User: The target is a DUF5666 domain-containing protein: MASAPKAFYRAALPTALTAVYTVPAAGQAVITNIVATNSATTSASVTVRLGGVPLLANVGIAPHGVLTLDVRQVLNAGDKIEVQGNAAQALTHISGVEVS

The starting binder is an antibody Fv: VH: QVQLVESGGGVVRPGRSLRLSCAASGFTFSDYNMNWVRQAPGKGLEWVAYIDYYGDFKYYRDSVKGRFTISRDDSKNTLYLQMNSLRTEDTAVYYCARRGELQVGPPFPANVMDVWGLGTTVTVSS VL: DIVMTQSPLSLSVTPGEPASISCRSSQSLLFYGGLSLLDWYLQKPGHSPQLLIYLASYRFSGVPDRFSGSGSGTEYTLKISRVEAEDVGVYYCMQGYDIPYTFGQGTKLEIK

Computed backbone of the complex, before any changes:
Amino acid sequence: MASAPKAFYRAALPTALTAVYTVPAAGQAVITNIVATNSATTSASVTVRLGGVPLLANVGIAPHGVLTLDVRQVLNAGDKIEVQGNAAQALTHISGVEVS
Amino acid sequence: QVQLVESGGGVVRPGRSLRLSCAASGFTFSDYNMNWVRQAPGKGLEWVAYIDYYGDFKYYRDSVKGRFTISRDDSKNTLYLQMNSLRTEDTAVYYCARRGELQVGPPFPANVMDVWGLGTTVTVSS
Amino acid sequence: DIVMTQSPLSLSVTPGEPASISCRSSQSLLFYGGLSLLDWYLQKPGHSPQLLIYLASYRFSGVPDRFSGSGSGTEYTLKISRVEAEDVGVYYCMQGYDIPYTFGQGTKLEIK
Repeated sequence: MASAPKAFYRAALPTALTAVYTVPAAGQAVITNIVATNSATTSASVTVRLGGVPLLANVGIAPHGVLTLDVRQVLNAGDKIEVQGNAAQALTHISGVEVS
Repeated sequence: QVQLVESGGGVVRPGRSLRLSCAASGFTFSDYNMNWVRQAPGKGLEWVAYIDYYGDFKYYRDSVKGRFTISRDDSKNTLYLQMNSLRTEDTAVYYCARRGELQVGPPFPANVMDVWGLGTTVTVSS
Repeated sequence: DIVMTQSPLSLSVTPGEPASISCRSSQSLLFYGGLSLLDWYLQKPGHSPQLLIYLASYRFSGVPDRFSGSGSGTEYTLKISRVEAEDVGVYYCMQGYDIPYTFGQGTKLEIK
């Protein structure tokens, strides 16, 4: 089996729930780190769903604040990473390993 | 063919309830966020409610919050709007609309109302 | 709430001539990457609304290239280079930036 580091997401969070990554057929992924930074003067919200289940459910980040998670979340073939934010547009990094 | 068809409209007195349905066909309903949008006679469009494709996050315009409930039944490919405590100002044609993702450049999907239903008329009068 | 203001509210155009509709938002609709969360819809007489333009300037599938959108931040314009009889209806801008999502008042386009 082969594994490679991967940036699964690196952008502002959209304001509607959006699938941003789907694990390839016959593959797996492991999410190892999530960082979201709020550069706005209003509170940001962060939703991250893994395989259809919320890991972060409308989590608040204070103005100029940051959210950092170190995790080991396994995703199987066909599982999705789905994200949603608000108008504060928190810049969000989701990183890990894609396994084939 | 992608289609949305609303039903359940009618004439009711203030304070009563109605339940609108929106039957979806021609696409995988469970993949899409959905909206209700209304239009009072001779007036413009007004967004009413949103539901994500898991049914977990629901948003409403302030004037209907606490009175209207958006819901979905993916096994029936149907979107609902339960409208309680109806007021004369709720009189409108009600449209359901699919929020589709359209790709634009690097992975930034546009999330827009790309498919609209035919509309169903709700009249609230004494 | 983000207020969307359209002008003009009514427009009468001779076939073949251009038309221009403006839409102003009470705050910026700019999203990460330089795109604006502003869409344009057309409601033809007796019909449901239909999407024309998304993200301020992208034409939806099947929309004729005589329709174009421009603008950023708080000011947006929809242009029709040569108006045809089938373009009659009410045009709405809508912001998808923040809840509640809001439409402009509408601009009625008629043929002279």

Where do they meet?

Expert: The site spans target strands and loops. VH covers target Leu17 and the charged pair Arg49 and Glu82, while VL lies against target Ala12, Thr15 and the stretch from Ala87 to Leu91. Numbering is sequential along each chain. All structures and outcomes here are computed, not measured.

User: Is VL Tyr32Ile likely to harm binding?

Expert: Yes, it is predicted to be very harmful. The tyrosine rests against target Ala11, Ala12 and Leu91. With isoleucine, no reliable binding arrangement emerges, perhaps because a branched chain cannot cover this nonpolar patch as a ring does. The starting Fv remains the working design.

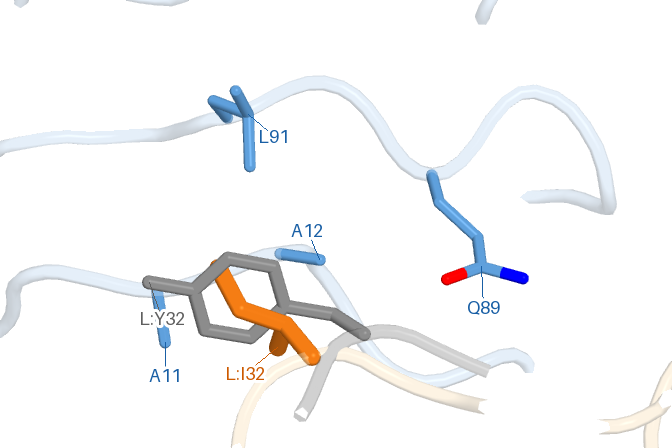
VL Tyr32Ile, with the old side chain in gray, the new one in orange, and target Ala11, Ala12, Gln89 and Leu91 in blue. Here and below, any dashes link polar atoms that lie close in one sampled model; the description keeps to bonds found in a majority of the models.

User: How should VH Phe57Leu rank against the working design?

Expert: Far above it in predicted binding. Phenylalanine touches target Thr47 and Asn58, whereas leucine touches Asn58 and Gln84. VH Tyr59 gains a hydrogen bond to target Ser45, though VL Phe31 loses contact with target Pro14. The smaller side chain may let its loop settle better on this polar surface. The working design takes up this mutation.

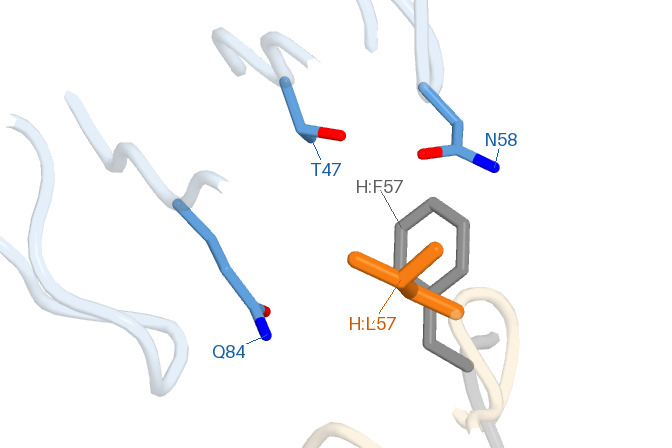
VH Phe57Leu beside target Thr47, Asn58 and Gln84.

User: Choose one label for VH Gly100Thr with VL Phe31Pro: beneficial, detrimental or neutral.

Expert: Beneficial, by prediction. VH position 100 makes no lasting target contact either way. VL Phe31 lies against target Ala12, Leu13 and Ala88, while proline only grazes the alanines, and VL Tyr32 loses target Ala11. These contacts do not explain the gain, and neither mutation can be credited alone. Both carry forward.

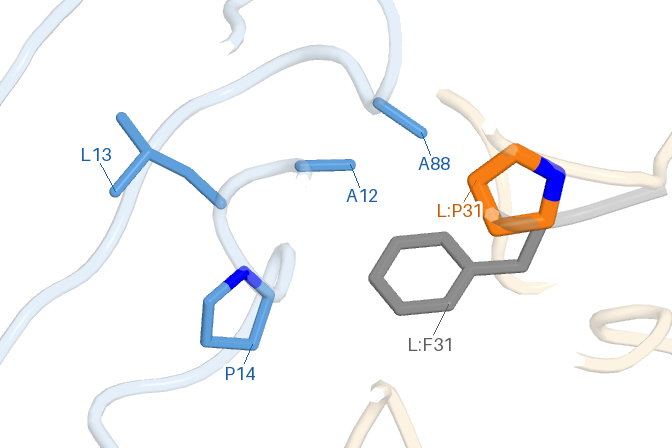
VL Phe31Pro near target Ala12, Leu13, Pro14 and Ala88.

User: If the binder carries VH Tyr50Ser, does binding get stronger?

Expert: No, it is predicted to weaken greatly. Tyrosine fits against target Ala16 and Gln84, hydrogen bonding to Gln84 and the Leu17 backbone. Serine keeps a hydroxyl but seems too short to reach them. The binder shifts, and VH Leu57 and Tyr59 also lose contacts. Tyrosine stays.

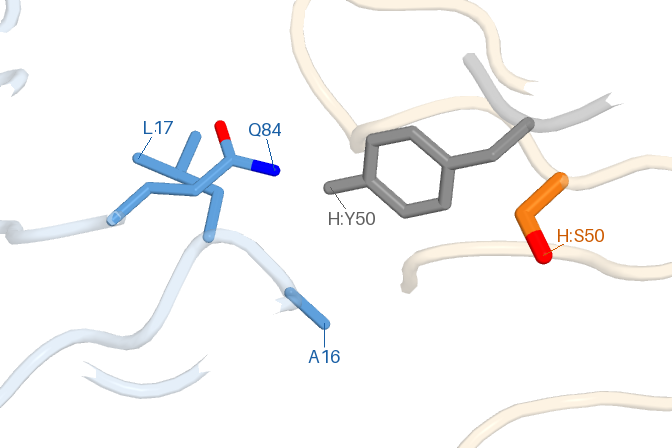
VH Tyr50Ser with target Ala16, Leu17 and Gln84.

User: Is VH Tyr54Leu likely to be harmful?

Expert: Yes, the predicted loss is large. Tyrosine lies against target Leu17, Arg49, Gly52 and Glu82, and hydrogen bonds to Glu82. The leucine variant cannot be placed with confidence, plausibly because it lacks both the flat ring and the hydroxyl. It is set aside.

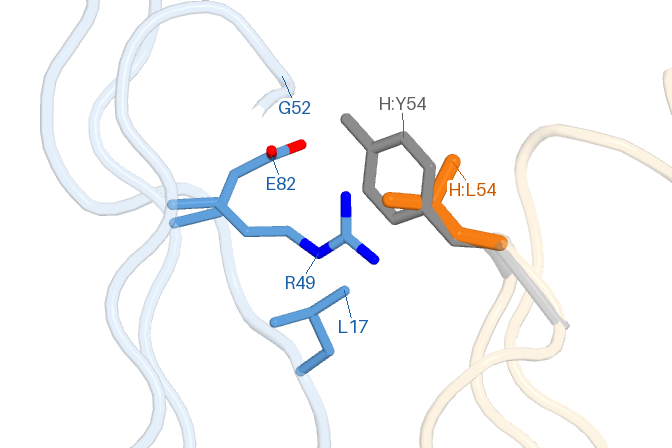
VH Tyr54Leu, laid onto the earlier design's pose, near target Leu17, Arg49, Gly52 and Glu82.

User: Where does VL Pro31Val with VL Asp98Phe rank?

Expert: About level with the working design in predicted binding. Valine rests on target Ala12, which proline only brushes, and phenylalanine meets target Ala87 just as aspartate does. The added nonpolar bulk seems to buy little, though opposing effects could cancel. Neither mutation is kept.

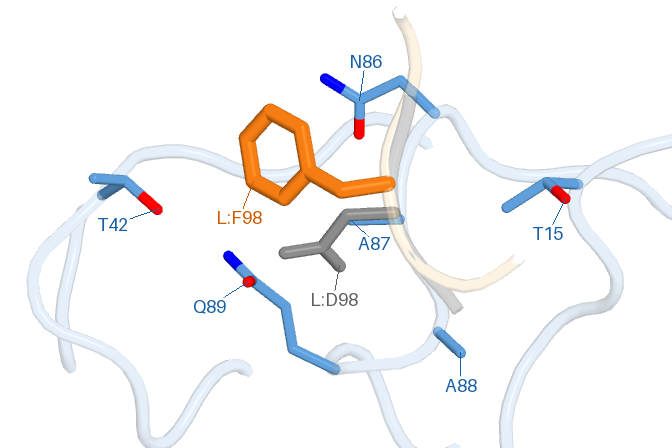
VL Asp98Phe near target Thr15, Asn86, Ala87, Ala88 and Gln89.

User: Is VL Ile99Thr beneficial, detrimental or neutral?

Expert: Strongly detrimental in the prediction. Isoleucine nestles against target Thr15 and Asn86, and its backbone hydrogen bonds with that of Asn86. Threonine holds none of these contacts, and VH Tyr59 loses its bond to target Asn58. The larger, nonpolar side chain probably positions the backbone for pairing. Isoleucine stays.

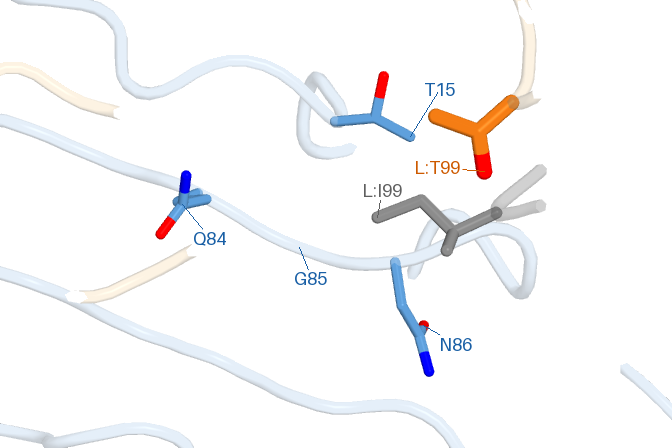
VL Ile99Thr beside target Thr15, Gln84, Gly85 and Asn86.

User: Would VH Asn33Gln together with VH Phe108Tyr strengthen binding?

Expert: No, predicted binding falls sharply. Glutamine keeps asparagine's hydrogen bond to the target Leu17 backbone and adds packing there. Tyrosine keeps phenylalanine's contacts with target Thr18 and Val20 and adds a bond to the Val20 backbone. However, VH Tyr50 lets go of target Gln84, which bonds to VH Tyr59 instead, and VH Tyr54 loses target Gly52. Those disturbances may outweigh the local gains. Both mutations are dropped.

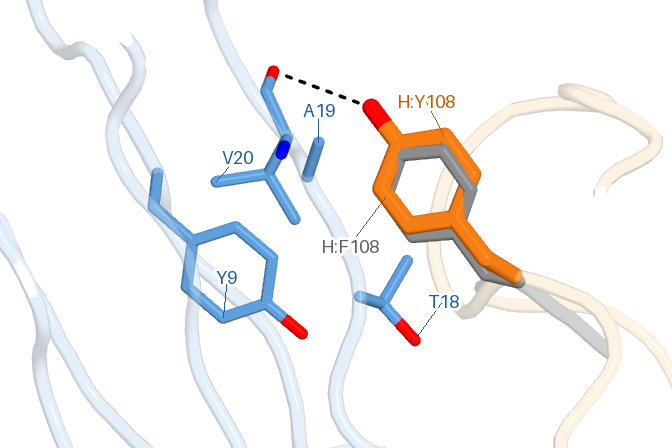
VH Phe108Tyr with target Tyr9, Thr18, Ala19 and Val20.

User: Is VH Tyr54Lys likely to hurt binding?

Expert: Yes, it is predicted to be harmful. The binder sits differently, and lysine merely skims target Gly51 and Gly52, giving up tyrosine's contacts with Leu17, Arg49 and Glu82. A positive charge could in principle pair with target Glu82, but apparently does not replace the ring and hydroxyl. Tyrosine stays.

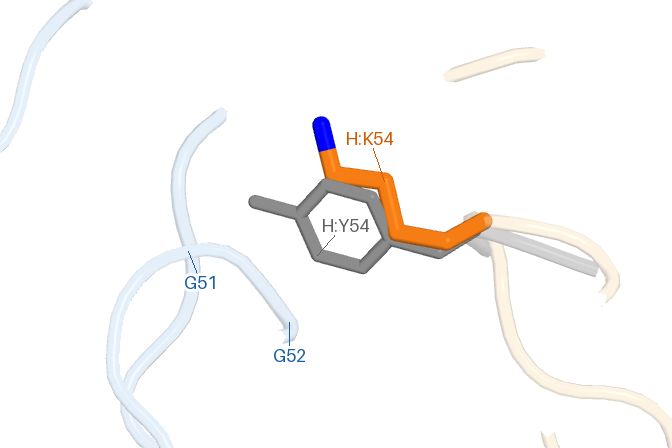
VH Tyr54Lys near target Gly51 and Gly52, with the old binder laid onto the new pose.

User: How does VL Tyr32Met rank against the working design?

Expert: Far below it in predicted binding. Both side chains touch target Leu91, so the contacts do not account for the drop. Together with the isoleucine result, this suggests that being nonpolar is not enough here, and that tyrosine's shape or hydroxyl matters. The working design is unchanged.

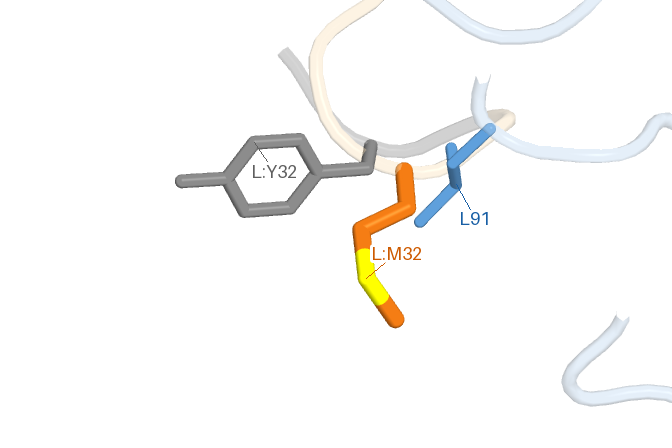
VL Tyr32Met beside target Leu91.

User: Which label fits VH Asn33Gln alone: beneficial, detrimental or neutral?

Expert: Detrimental, as computed. Glutamine again keeps the bond to target Leu17 and adds packing. But VH Tyr59 loses its bonds to target Ser45 and Asn58, and VL Tyr101 its bond to target Thr15, so the extra length may nudge the interface. The drop is smaller than with VH Phe108Tyr included, suggesting that mutation adds harm in the pair. Asparagine stays.

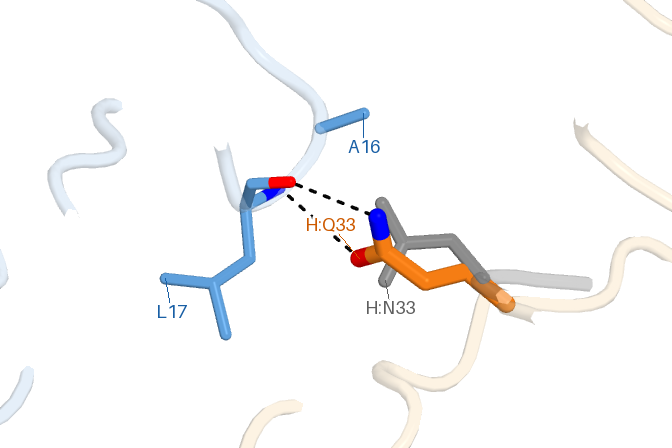
VH Asn33Gln with target Ala16 and Leu17.

User: If VH Asn33Gln comes with VL Gly33Leu, does binding get stronger?

Expert: No, it is expected to become much weaker. Glutamine meets target Leu17 as before, and neither residue at VL position 33 holds a target contact. VH Tyr59 loses the same bonds, and VH Tyr50 loses its packing against target Gln84. The pair fares worse than glutamine alone, possibly because the VL loop needs glycine's flexibility. Neither is kept.

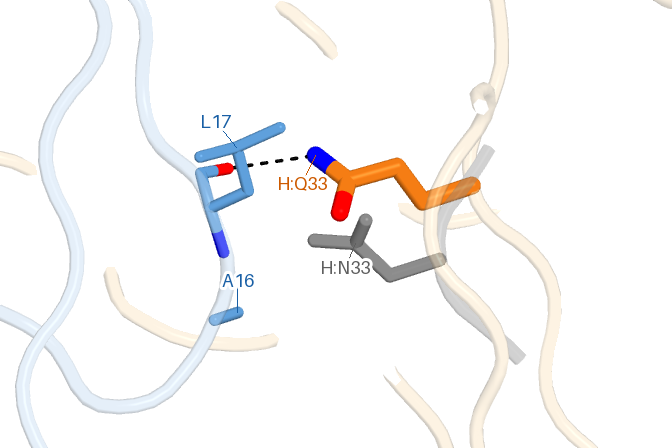
VH Asn33Gln in the paired variant, near target Ala16 and Leu17.

User: Is VH Tyr54Ile with VL Tyr101Lys likely to be harmful?

Expert: Yes, severely so in the prediction. VH Tyr54 spans the patch around target Leu17 and Glu82, while VL Tyr101 touches target Thr15 and bonds to its backbone. Replacing both leaves no trustworthy model of the complex. The other VH Tyr54 variants make that position a suspect, but this step cannot separate the two. Both tyrosines stay.

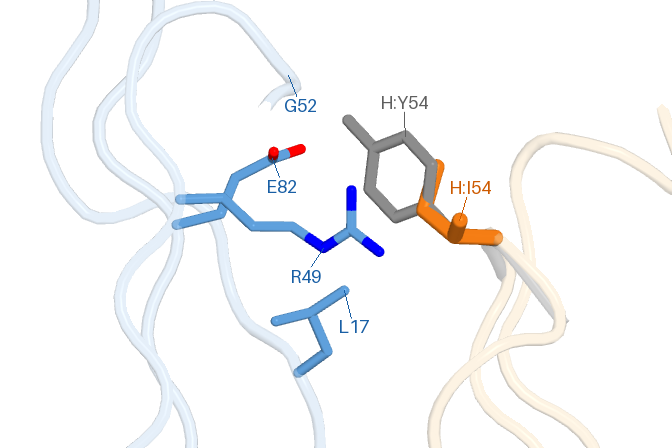
VH Tyr54Ile, laid onto the earlier design's pose, beside target Leu17, Arg49, Gly52 and Glu82.

User: Where should VH Phe108Met rank?

Expert: Roughly level with the working design in predicted binding. Phenylalanine lies on target Thr18 and Val20, whereas methionine reaches target Ala12. One nonpolar contact may simply compensate for another. Phenylalanine is retained.

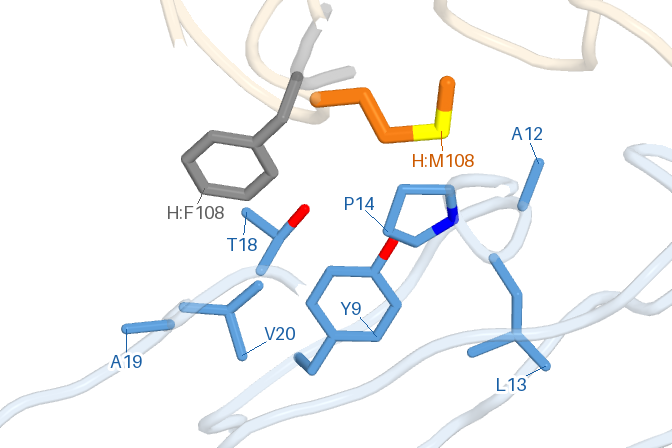
VH Phe108Met among target residues including Ala12, Thr18 and Val20.

User: Would you call VH Asn33Ile beneficial, detrimental or neutral?

Expert: Detrimental, by a wide predicted margin. Isoleucine's side chain cannot make asparagine's hydrogen bond to the target Leu17 backbone and finds no stable contact of its own. The binder shifts, and VH Tyr59 loses its bonds to target Ser45 and Asn58. Given the glutamine result, both polarity and length seem to matter. Asparagine remains.

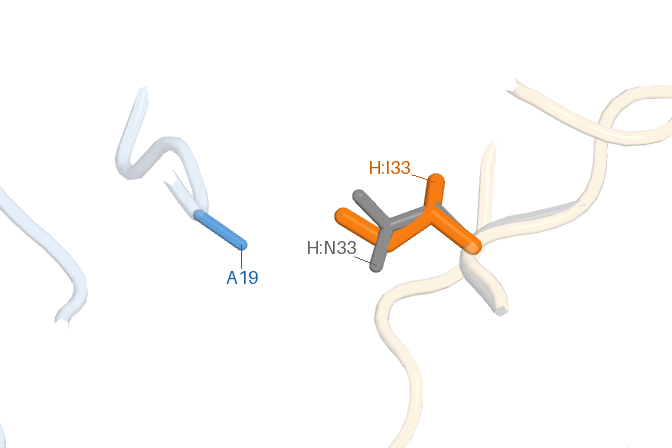
VH Asn33Ile near target Ala19, with the old binder laid onto the new pose.

User: Does binding get stronger with VL Asp98Ser?

Expert: Yes, it is predicted to strengthen. Aspartate rests against target Ala87, while serine only brushes Thr15, Asn86 and Ala87, and VL Tyr97 loses its packing against target Gln89. The contacts offer no clear reason. Serine may avoid the cost of holding a charge beside an uncharged loop, without the bulk of the earlier phenylalanine. It joins the working design.

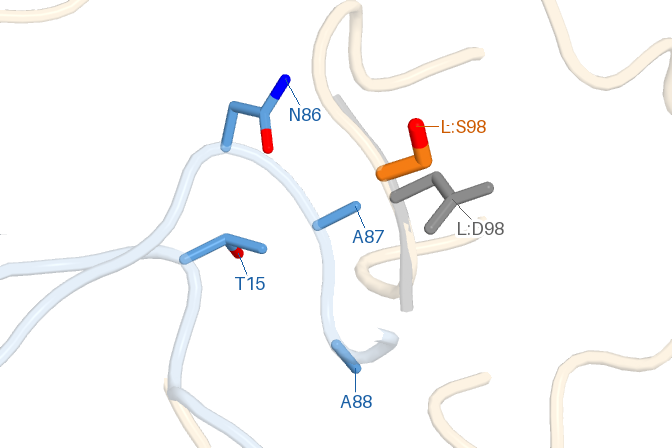
VL Asp98Ser with target Thr15, Asn86, Ala87 and Ala88.

User: Is VL Tyr101Asn likely to harm binding?

Expert: No, it is predicted to be about neutral. Tyrosine hydrogen bonds to the target Thr15 backbone, whereas asparagine hardly reaches that residue. VL Ser98 settles against target Ala87, which may offset the loss. The working design keeps tyrosine.

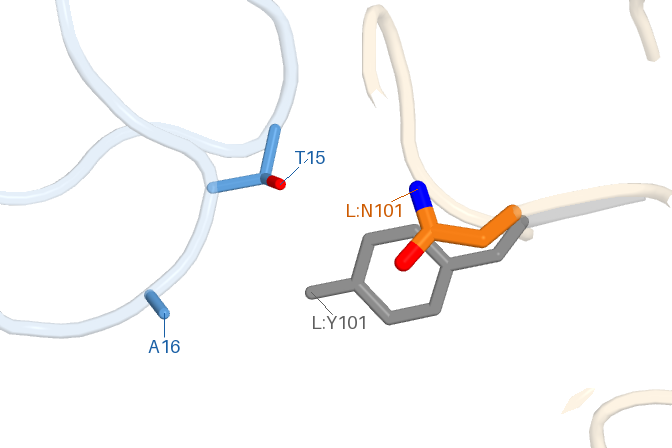
VL Tyr101Asn beside target Thr15 and Ala16.

User: Which design ranks best overall?

Expert: The one carrying VH Phe57Leu, VH Gly100Thr, VL Phe31Pro and VL Asp98Ser. Its predicted binding is far better than the starting Fv's, and its interface is modelled with confidence.

Its sequence is: VH: QVQLVESGGGVVRPGRSLRLSCAASGFTFSDYNMNWVRQAPGKGLEWVAYIDYYGDLKYYRDSVKGRFTISRDDSKNTLYLQMNSLRTEDTAVYYCARRTELQVGPPFPANVMDVWGLGTTVTVSS VL: DIVMTQSPLSLSVTPGEPASISCRSSQSLLPYGGLSLLDWYLQKPGHSPQLLIYLASYRFSGVPDRFSGSGSGTEYTLKISRVEAEDVGVYYCMQGYSIPYTFGQGTKLEIK

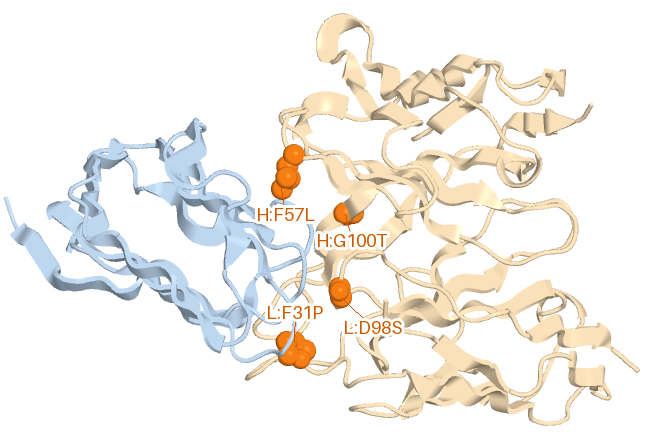
The final complex, with the target in pale blue, the binder in pale orange and side chains that differ from the start as orange spheres.

User: What does this target want from a binder?

Expert: The predictions favor tyrosines at VH 50 and 54, combining ring packing around target Ala16 and Leu17 with hydrogen bonds to Gln84 and Glu82. They also favor the short amide of VH Asn33 facing the target Leu17 backbone, and leucine over phenylalanine at VH 57. VH Tyr53 and Tyr59 add hydrogen bonds, and VH Asp56 forms a salt bridge with target Arg49, though no step tests these directly.

On VL, they favor Tyr32 against target Leu91, nonpolar Ile99 pairing its backbone with target Asn86, and a small, uncharged serine at 98. VL Pro31 and VH Thr100 are supported only as a pair, while VH 108 tolerates methionine and VL 101 asparagine.

They disfavor replacing VH Tyr50, VH Tyr54 or VL Tyr32 with nonaromatic residues, lengthening VH Asn33 or making it nonpolar, and swapping VL Ile99 for a smaller polar residue. An extra local contact is a poor guide when it comes with lost hydrogen bonds elsewhere.